# Side-chain replacements in a minibinder against an Allisonella four helix bundle protein

The target is a four helix bundle protein from Allisonella.

Target sequence: MGKTRGSFKTLSVYQDALHLVDLSYELIKIFPKQEKYNISDRLLRASTSVTLNIAEGNGRMTTRDYIKFLKISAGSLNEMEAIAEIAIGQKMISEPHFQKFTKHIGTTRWKLIRLIKRLQTMEPQE

Starting binder sequence: SIKEDLYKLNLQEKKLLFYILEQGITDPEELDSIAEGYSSSFARLIDLIKEGKMQEVIDAVDN

Structure prediction before any mutation:
């Protein structure tokens, strides 16, 4: 019960975004403690932004608004990837940690872009 | 055409269509349940899926 067919909860991209939040909380455990209010905080904020903007867009009244919020989520994924690049560049994380994390970012990005394109394809010209 | 019906869908129908396509729902009784109370354009797209033409609907959505 708790979910409606076609709601944001049934979207594979939303489930991937939730998983990225979990992975972000795990990843920051190995960041230096001095990063607690810096890139650790930014990574968590970016990860929750991905999920929250998918949900917000899905609840909007128009396809254009939905697309707008999905694009904000795409920007937050780019921010997460940039933070992962900083983290490996500063040797805060290992190559296996980096590859696993960015693979999940890539999967989520692919699904998000596909959803955006499908919505764009179904939008009549004004 | 499929495109004409796609253009006529409201946002809720678009979300339901994506749900059907992502989950791969082909059961006629389940599809009828999902389509109940929605537009004739949506119903026609559902009929195509029931006829085994889901790939044609996917192709139209992706192109």
């Amino acid at each position: 019960m708790g979910k409606t067919r076609g709601s944001f909860k049934t979207l594979s991209v939303y489930q991937d975004a939730l998983h990225l939040v979990d992975l972000s909380y795990e990843l920051i455990k190995i960041f230096p403690k001095q990063e607690k209010y810096n890139i650790s905080d930014r990574l968590l904020r970016a990860s929750t932004s991905v999920t929250l903007n998918i949900a917000e867009g899905n609840g909007r009244m128009t396809t254009r608004d939905y697309i707008k919020f999905l694009k904000i989520s795409a920007g937050s994924l780019n921010e997460m990837e940039a933070i992962a690049e900083i983290a490996i560049g500063q040797k805060m994380i290992s190559e296996p940690h980096f590859q696993k994390f960015t693979k999940h970012i890539g999967t989520t990005r692919w699904k998000l872009i596909r959803l955006i394109k499908r919505l764009q394809t179904m939008e009549p010209q004004e | 055409s499929i495109k004409e019906d796609l253009y006529k869908l409201n946002l809720q129908e678009k979300k339901l269509l994506f749900y059907i396509l992502e989950q791969g729902i082909t059961d006629p009784e389940e599809l009828d349940s999902i389509a109940e109370g929605y537009s004739s354009s949506f119903a026609r797209l559902i009929d195509l899926i029931k006829e085994g033409k889901m790939q044609e609907v996917i192709d139209a959505v992706d192109n």

All structures and changes in binding described here are computed predictions, and none has been checked by measurement.

## Round 1: L11D+D62T

In the starting design, the first parent, binder L11 on helix 2 rests against target T62 and T63, while D62 on helix 5 forms salt bridges with target R114 and R118. Replacing both is predicted to be harmful, so the parent stays. The variant cannot be placed reliably on the target. Burying a charge and losing the salt bridges are both plausible costs.

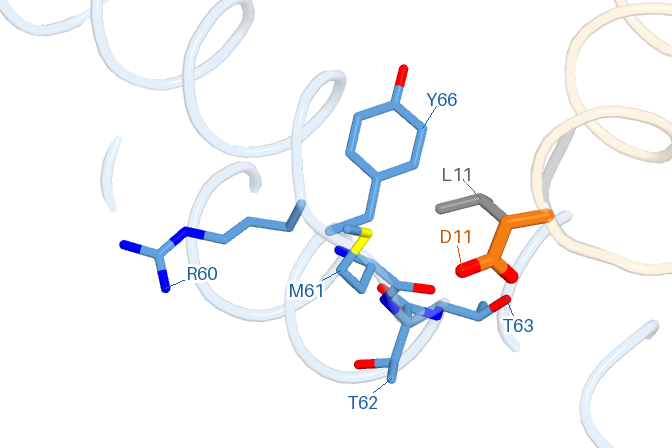
L11D laid onto the parent's pose near target M61, T62, T63 and Y66, with the old side chain gray, the new one orange and target residues blue. Here and below, any dashes link polar atoms that lie close in one sampled model; a bond that most other predictions lack is treated as absent in the text.

## Round 2: E22N

Binder E22, on helix 2, hydrogen bonds to the backbone of target S12. Asparagine here is predicted to be harmless but no improvement, and is not kept. N22 bonds to target R118 instead, so one polar contact probably makes up for the other.

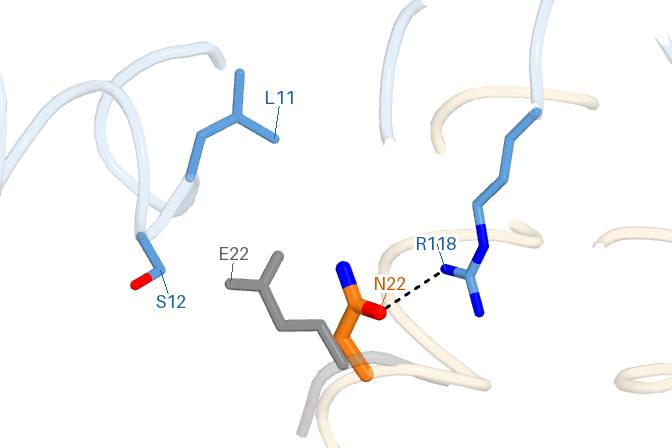
E22N beside target L11, S12 and R118.

## Round 3: F18V+D62F

Binder F18, on helix 2, lies against target L115, R118, L119 and M122, and D62 pairs with target R114 and R118. The predicted effect is neutral, and the parent stands. V18 reaches only L115, while F62 lies along both arginines. New nonpolar contact may offset the losses, or neither original side chain may be essential in this parent.

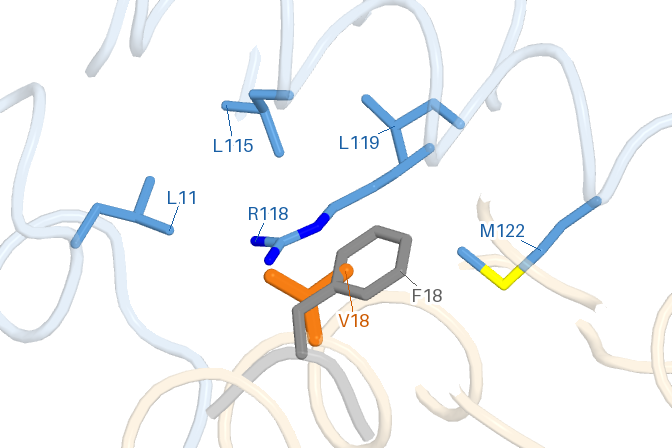
F18V among target L115, R118, L119 and M122.

## Round 4: K14T

From helix 2, binder K14 hydrogen bonds to target T63, leans on M122 and forms a salt bridge with E123. Threonine is predicted to be harmful and is dropped. No dependable model of the complex emerges, but a short, uncharged side chain is unlikely to span the same partners.

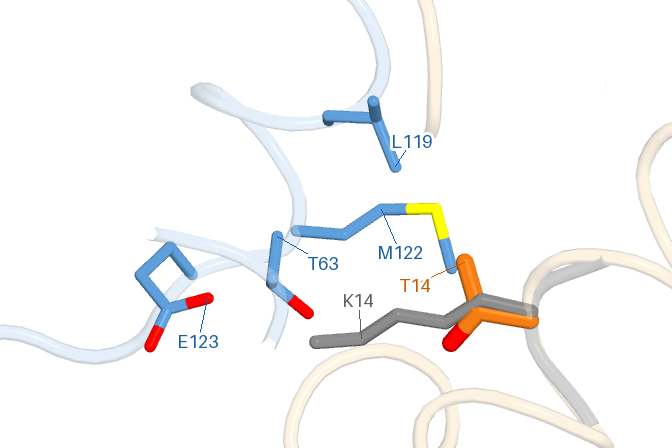
K14T laid onto the parent's pose, with target T63, L119, M122 and E123.

## Round 5: K15L

Binder K15, also on helix 2, touches target G6 and hydrogen bonds to the backbone of N58. Leucine is predicted to be very helpful, and this variant becomes the parent.

L15 settles against target L11 and Y66, which suggests that a hydrophobic patch was poorly served by the charged lysine. Other contacts shift too. Binder L11 trades target T62 for Y66, Q12 meets target G6, and binder K3 bonds to the backbone of target T121, while binder Y19 and S33 let go of target R5.

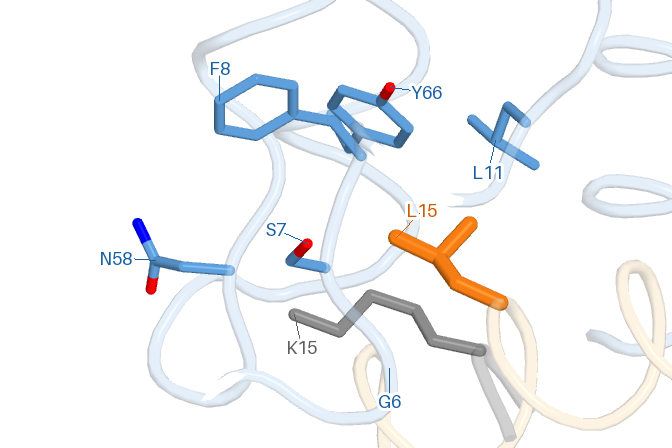
K15L with target G6, L11, N58 and Y66.

## Round 6: L9K+L11Q

Binder L9, in a loop, only grazes target M122, whereas binder L11 now sits against target M61 and Y66. This pair is predicted to be very harmful and is discarded. The variant has no trustworthy bound arrangement. A polar glutamine on a hydrophobic surface is the likelier cause, though L9K may contribute.

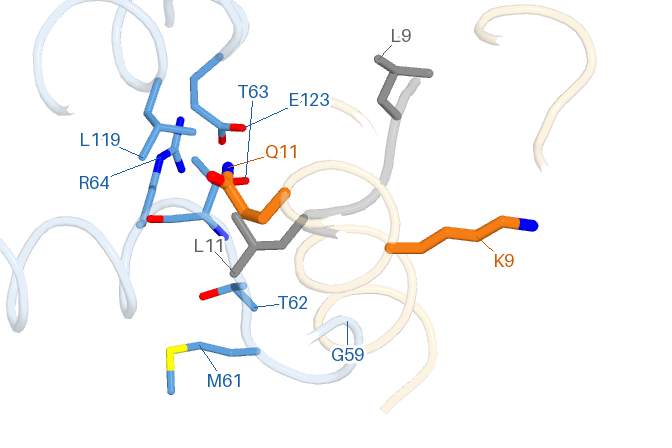
L9K+L11Q laid onto the parent's pose, near target M61, T62, T63, L119 and E123.

## Round 7: Y7V+L17G

Binder Y7, on helix 1, covers target M122, E123 and P124, and L17 on helix 2 brushes M122. Together the replacements are predicted to be harmful, and neither is kept. V7 retains the tyrosine's partners and G17 makes no lasting contact, but binder K3 loses target T121 and binder L15 loses target L11. Glycine may loosen helix 2, and valine offers less surface than a ring.

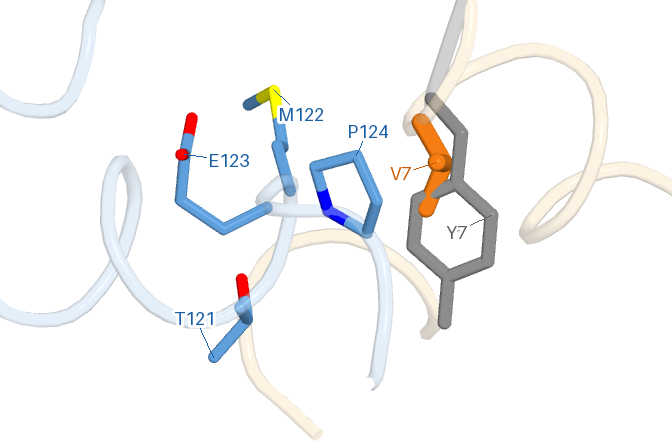
Y7V beside target M122, E123 and P124.

## Round 8: E22L+E36D

Binder E22 hydrogen bonds to both the backbone and side chain of target S12, while the binder's loop residue E36 has no persistent partner. The combination is predicted to be very harmful, leaving the parent in place. Its position on the target is uncertain. Leucine's inability to hydrogen bond may be responsible, although the two replacements are not separated.

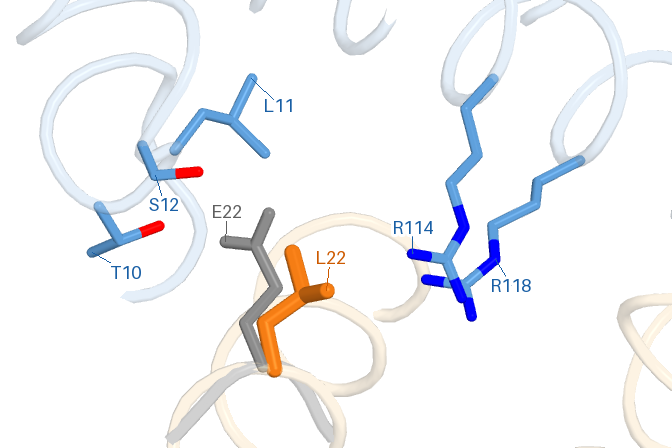
E22L laid onto the parent's pose, with target S12, R114 and R118.

## Round 9: E22D+I34Y

Binder E22, bonded to target S12, is shortened by one carbon, and I34 on helix 3, which has no regular target contact, becomes tyrosine. The pair is predicted to be helpful, and both carry forward. D22 forms salt bridges with target R114 and R118, while Y34 just reaches target T4. The shorter acid seems well placed for the arginines, though it is not tested alone.

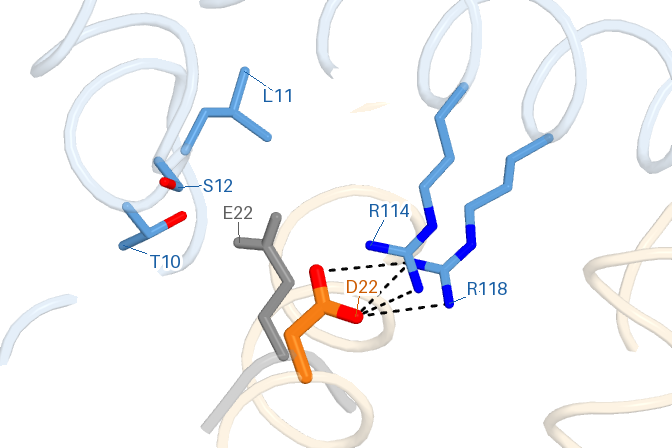
E22D with target S12, R114 and R118.

## Round 10: L9A+Q12F

Binder L9 skims target M122, and Q12 on helix 2 rests on target G6. Changing them is predicted to be very harmful, so the parent is retained.

A9 has no stable contact, but F12 spreads over target G6, S7, G57, N58 and G59. Despite some gains elsewhere, binder Y7 loses target M122 and K14 loses its salt bridge to target E123. The bulky ring may pull the binder away from contacts worth more than those it adds.

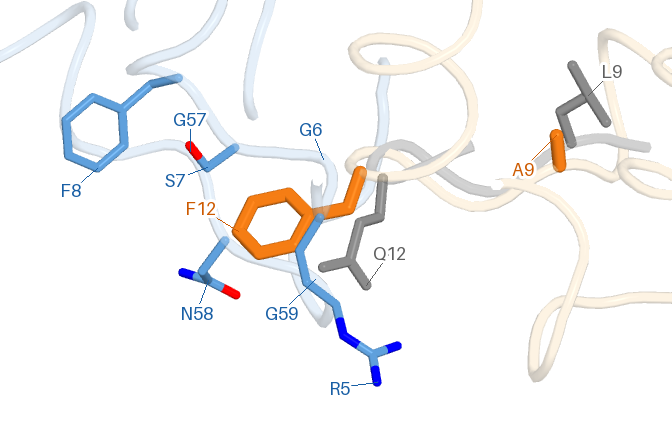
L9A+Q12F with target G6, S7, G57, N58 and G59.

## Round 11: Y7K+Q12S

In the parent, Y7 lies across target M122, E123 and P124, and Q12 touches target G6. These replacements are predicted to be harmful and are set aside. K7 holds only M122, while binder S12 hydrogen bonds to the G6 backbone. The new bond probably fails to repay the loss of the tyrosine's broad contact.

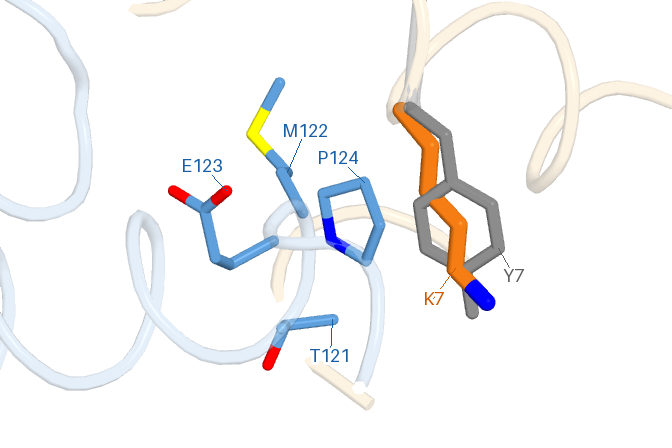
Y7K beside target M122, E123 and P124.

## Round 12: Y34L

Binder Y34 makes only glancing contact with target T4. Leucine is predicted to be harmless, with no gain, so tyrosine stays. L34 sits more fully against T4. This position apparently needs no aromatic ring, which points toward E22D as the main contributor in round 9.

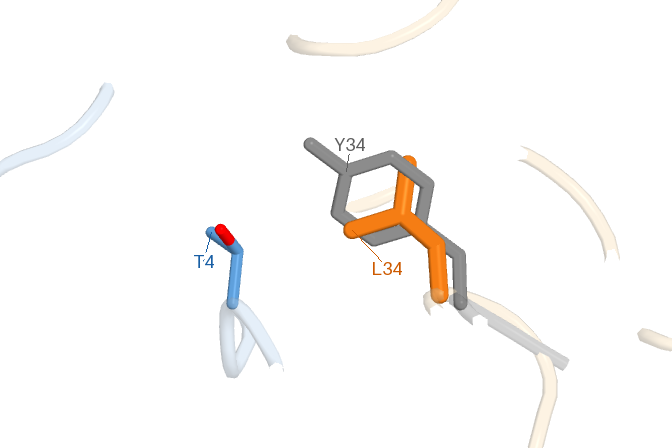
Y34L next to target T4.

## Round 13: L11V+K14R

Binder L11 touches target G57, M61 and Y66, and K14 engages target T63, L119, M122 and E123. Both replacements preserve chemical class. They are predicted to be very harmful and are not adopted. With no reliable complex to inspect, shape is a reasonable suspect: valine is shorter and less suited to a helix, and arginine has a bulkier tip than lysine.

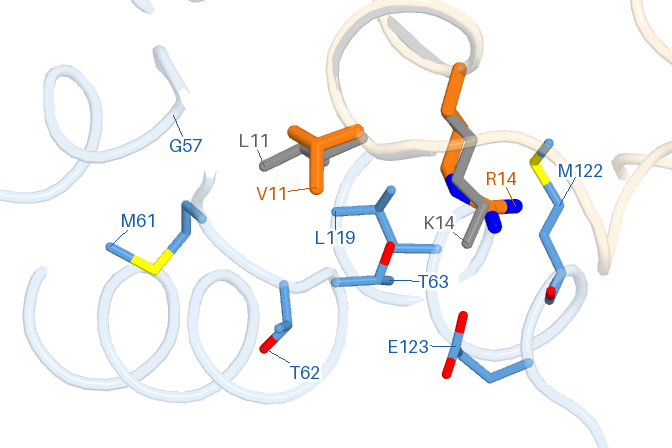
L11V+K14R laid onto the parent's pose, with target M61, T63, L119, M122 and E123.

## Round 14: K3M+F18I

Binder K3, on helix 1, hydrogen bonds to the backbone of target T121, and F18 contacts target L115, R118, L119 and M122. This combination is predicted to be helpful and becomes the parent.

Both new residues touch less: M3 grazes T121, and I18 keeps only M122. Elsewhere, however, binder K14 closes against target T63, L15 regains target Y66, and D62 picks up a salt bridge to target R114. A smaller residue at 18 may let its neighbors seat better, but K3M could share the credit.

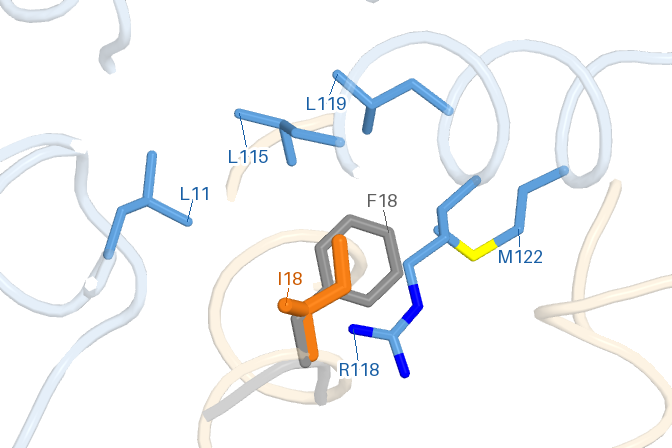
F18I among target L115, R118, L119 and M122.

## Round 15: L11N

Binder L11 nestles against target M61 and Y66. On its own, asparagine is predicted to be very harmful, so leucine remains.

N11 hydrogen bonds to target T63 and the backbone of N58, M61 and T62, and still touches Y66, while binder L15 loses target G6. Polar groups must shed water to form such bonds, so they may gain little compared with burying a leucine. That reading also fits the variants containing L11D and L11Q.

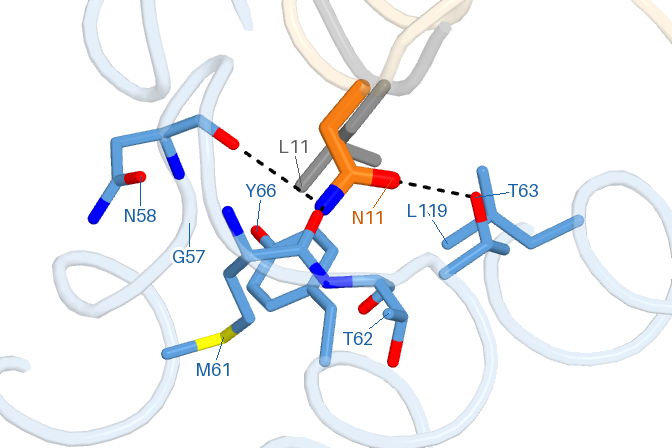
L11N with target N58, M61, T62, T63 and Y66.

## Round 16: E36K+Y38R

In a binder loop, E36 now forms a salt bridge with target K3, and Y38 lies against target R5 and hydrogen bonds to it. Making both positive is predicted to be harmless, and the parent is unchanged. K36 loses contact, R38 bonds to the R5 backbone, and binder K14 gains a bond to the backbone of target M122. The loop's original contacts probably contribute little.

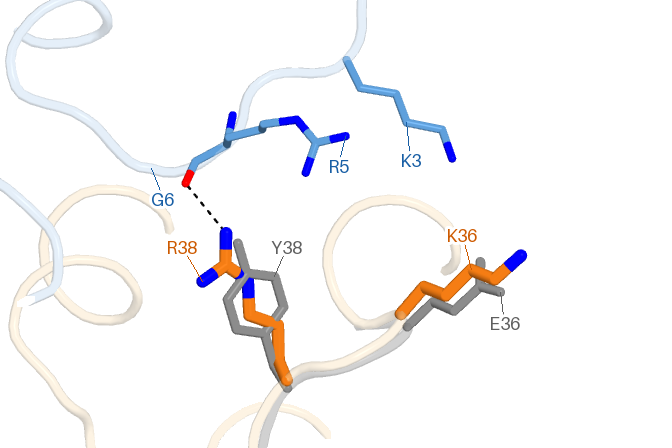
E36K+Y38R near target K3, R5 and G6.

## Round 17: I18M+N63Q

Binder I18 touches target M122, and the binder's terminal N63 lightly meets target T121. The pair is predicted to be neutral and is not carried forward. M18 reaches target L115, R118, L119 and M122, Q63 remains marginal, and binder L15 loses target Y66. As in round 14, wider contact at 18 seems to trade against contact at 15.

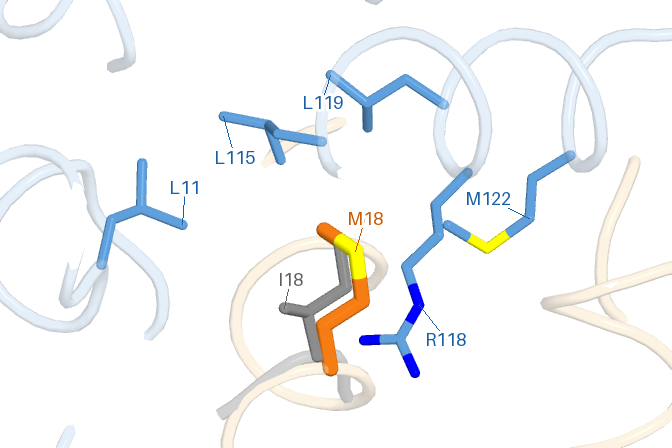
I18M among target L115, R118, L119 and M122.

## Round 18: D22Q+D62E

Binder D22 and D62 each form salt bridges with target R114 and R118. Replacing them is predicted to be very harmful, and both aspartates stay. E62 preserves its bridges, but Q22 only brushes target S12 and R118. Losing the charge at 22 without a firm hydrogen bond in exchange, such as N22 had, is the likelier cause, though the longer E62 may also cost something.

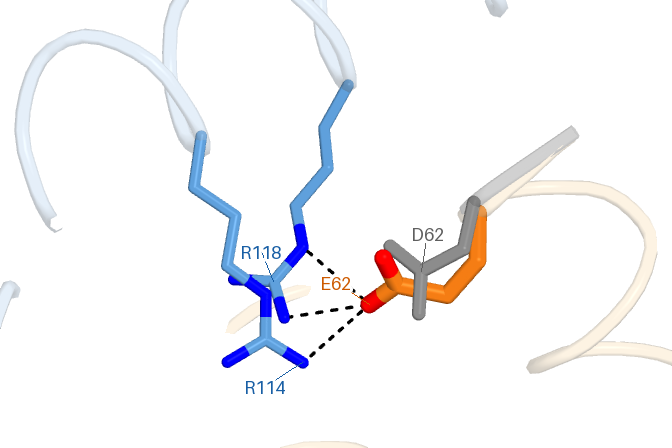
D62E facing target R114 and R118.

## The resulting design

The best design carries K3M+K15L+F18I+E22D+I34Y. It is predicted to bind far better than the start, and its interface is modelled with confidence.

Final binder sequence: SIMEDLYKLNLQEKLLLIYILDQGITDPEELDSYAEGYSSSFARLIDLIKEGKMQEVIDAVDN

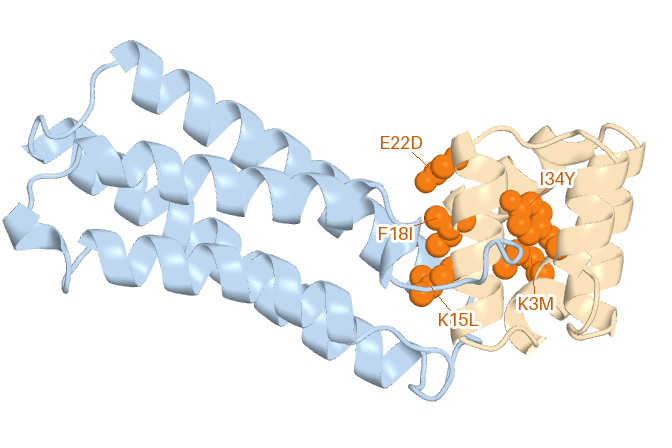
The whole final complex, with the target pale blue, the binder pale orange and side chains that differ from the start as orange spheres.

## What this target wants from a binder

The predictions favor an interface built around binder helix 2. Leucines at 11 and 15 cover the hydrophobic surface formed by target L11, M61 and Y66, and lysine at binder 14 links target T63, M122 and E123. Aspartate at binder 22 faces target R114 and R118, supported by D62, while tyrosine at binder 7 covers target M122 through P124. The evidence for 11, 14 and 15 includes single replacements, whereas the preferences for Y7 and D22 rest on paired ones.

Binder position 18 accepts several hydrophobic side chains, with isoleucine or methionine in the best-ranked variants. Positions 34, 36 and 38 appear tolerant.

The predictions argue against polar residues at binder 11, lysine at 15, a short side chain at 14, and anything at 22 that makes neither a salt bridge nor a hydrogen bond. Less directly, they disfavor a bulky ring at 12 and glycine within helix 2. Added contacts alone are a poor guide, because a replacement can gain partners while disturbing better ones nearby.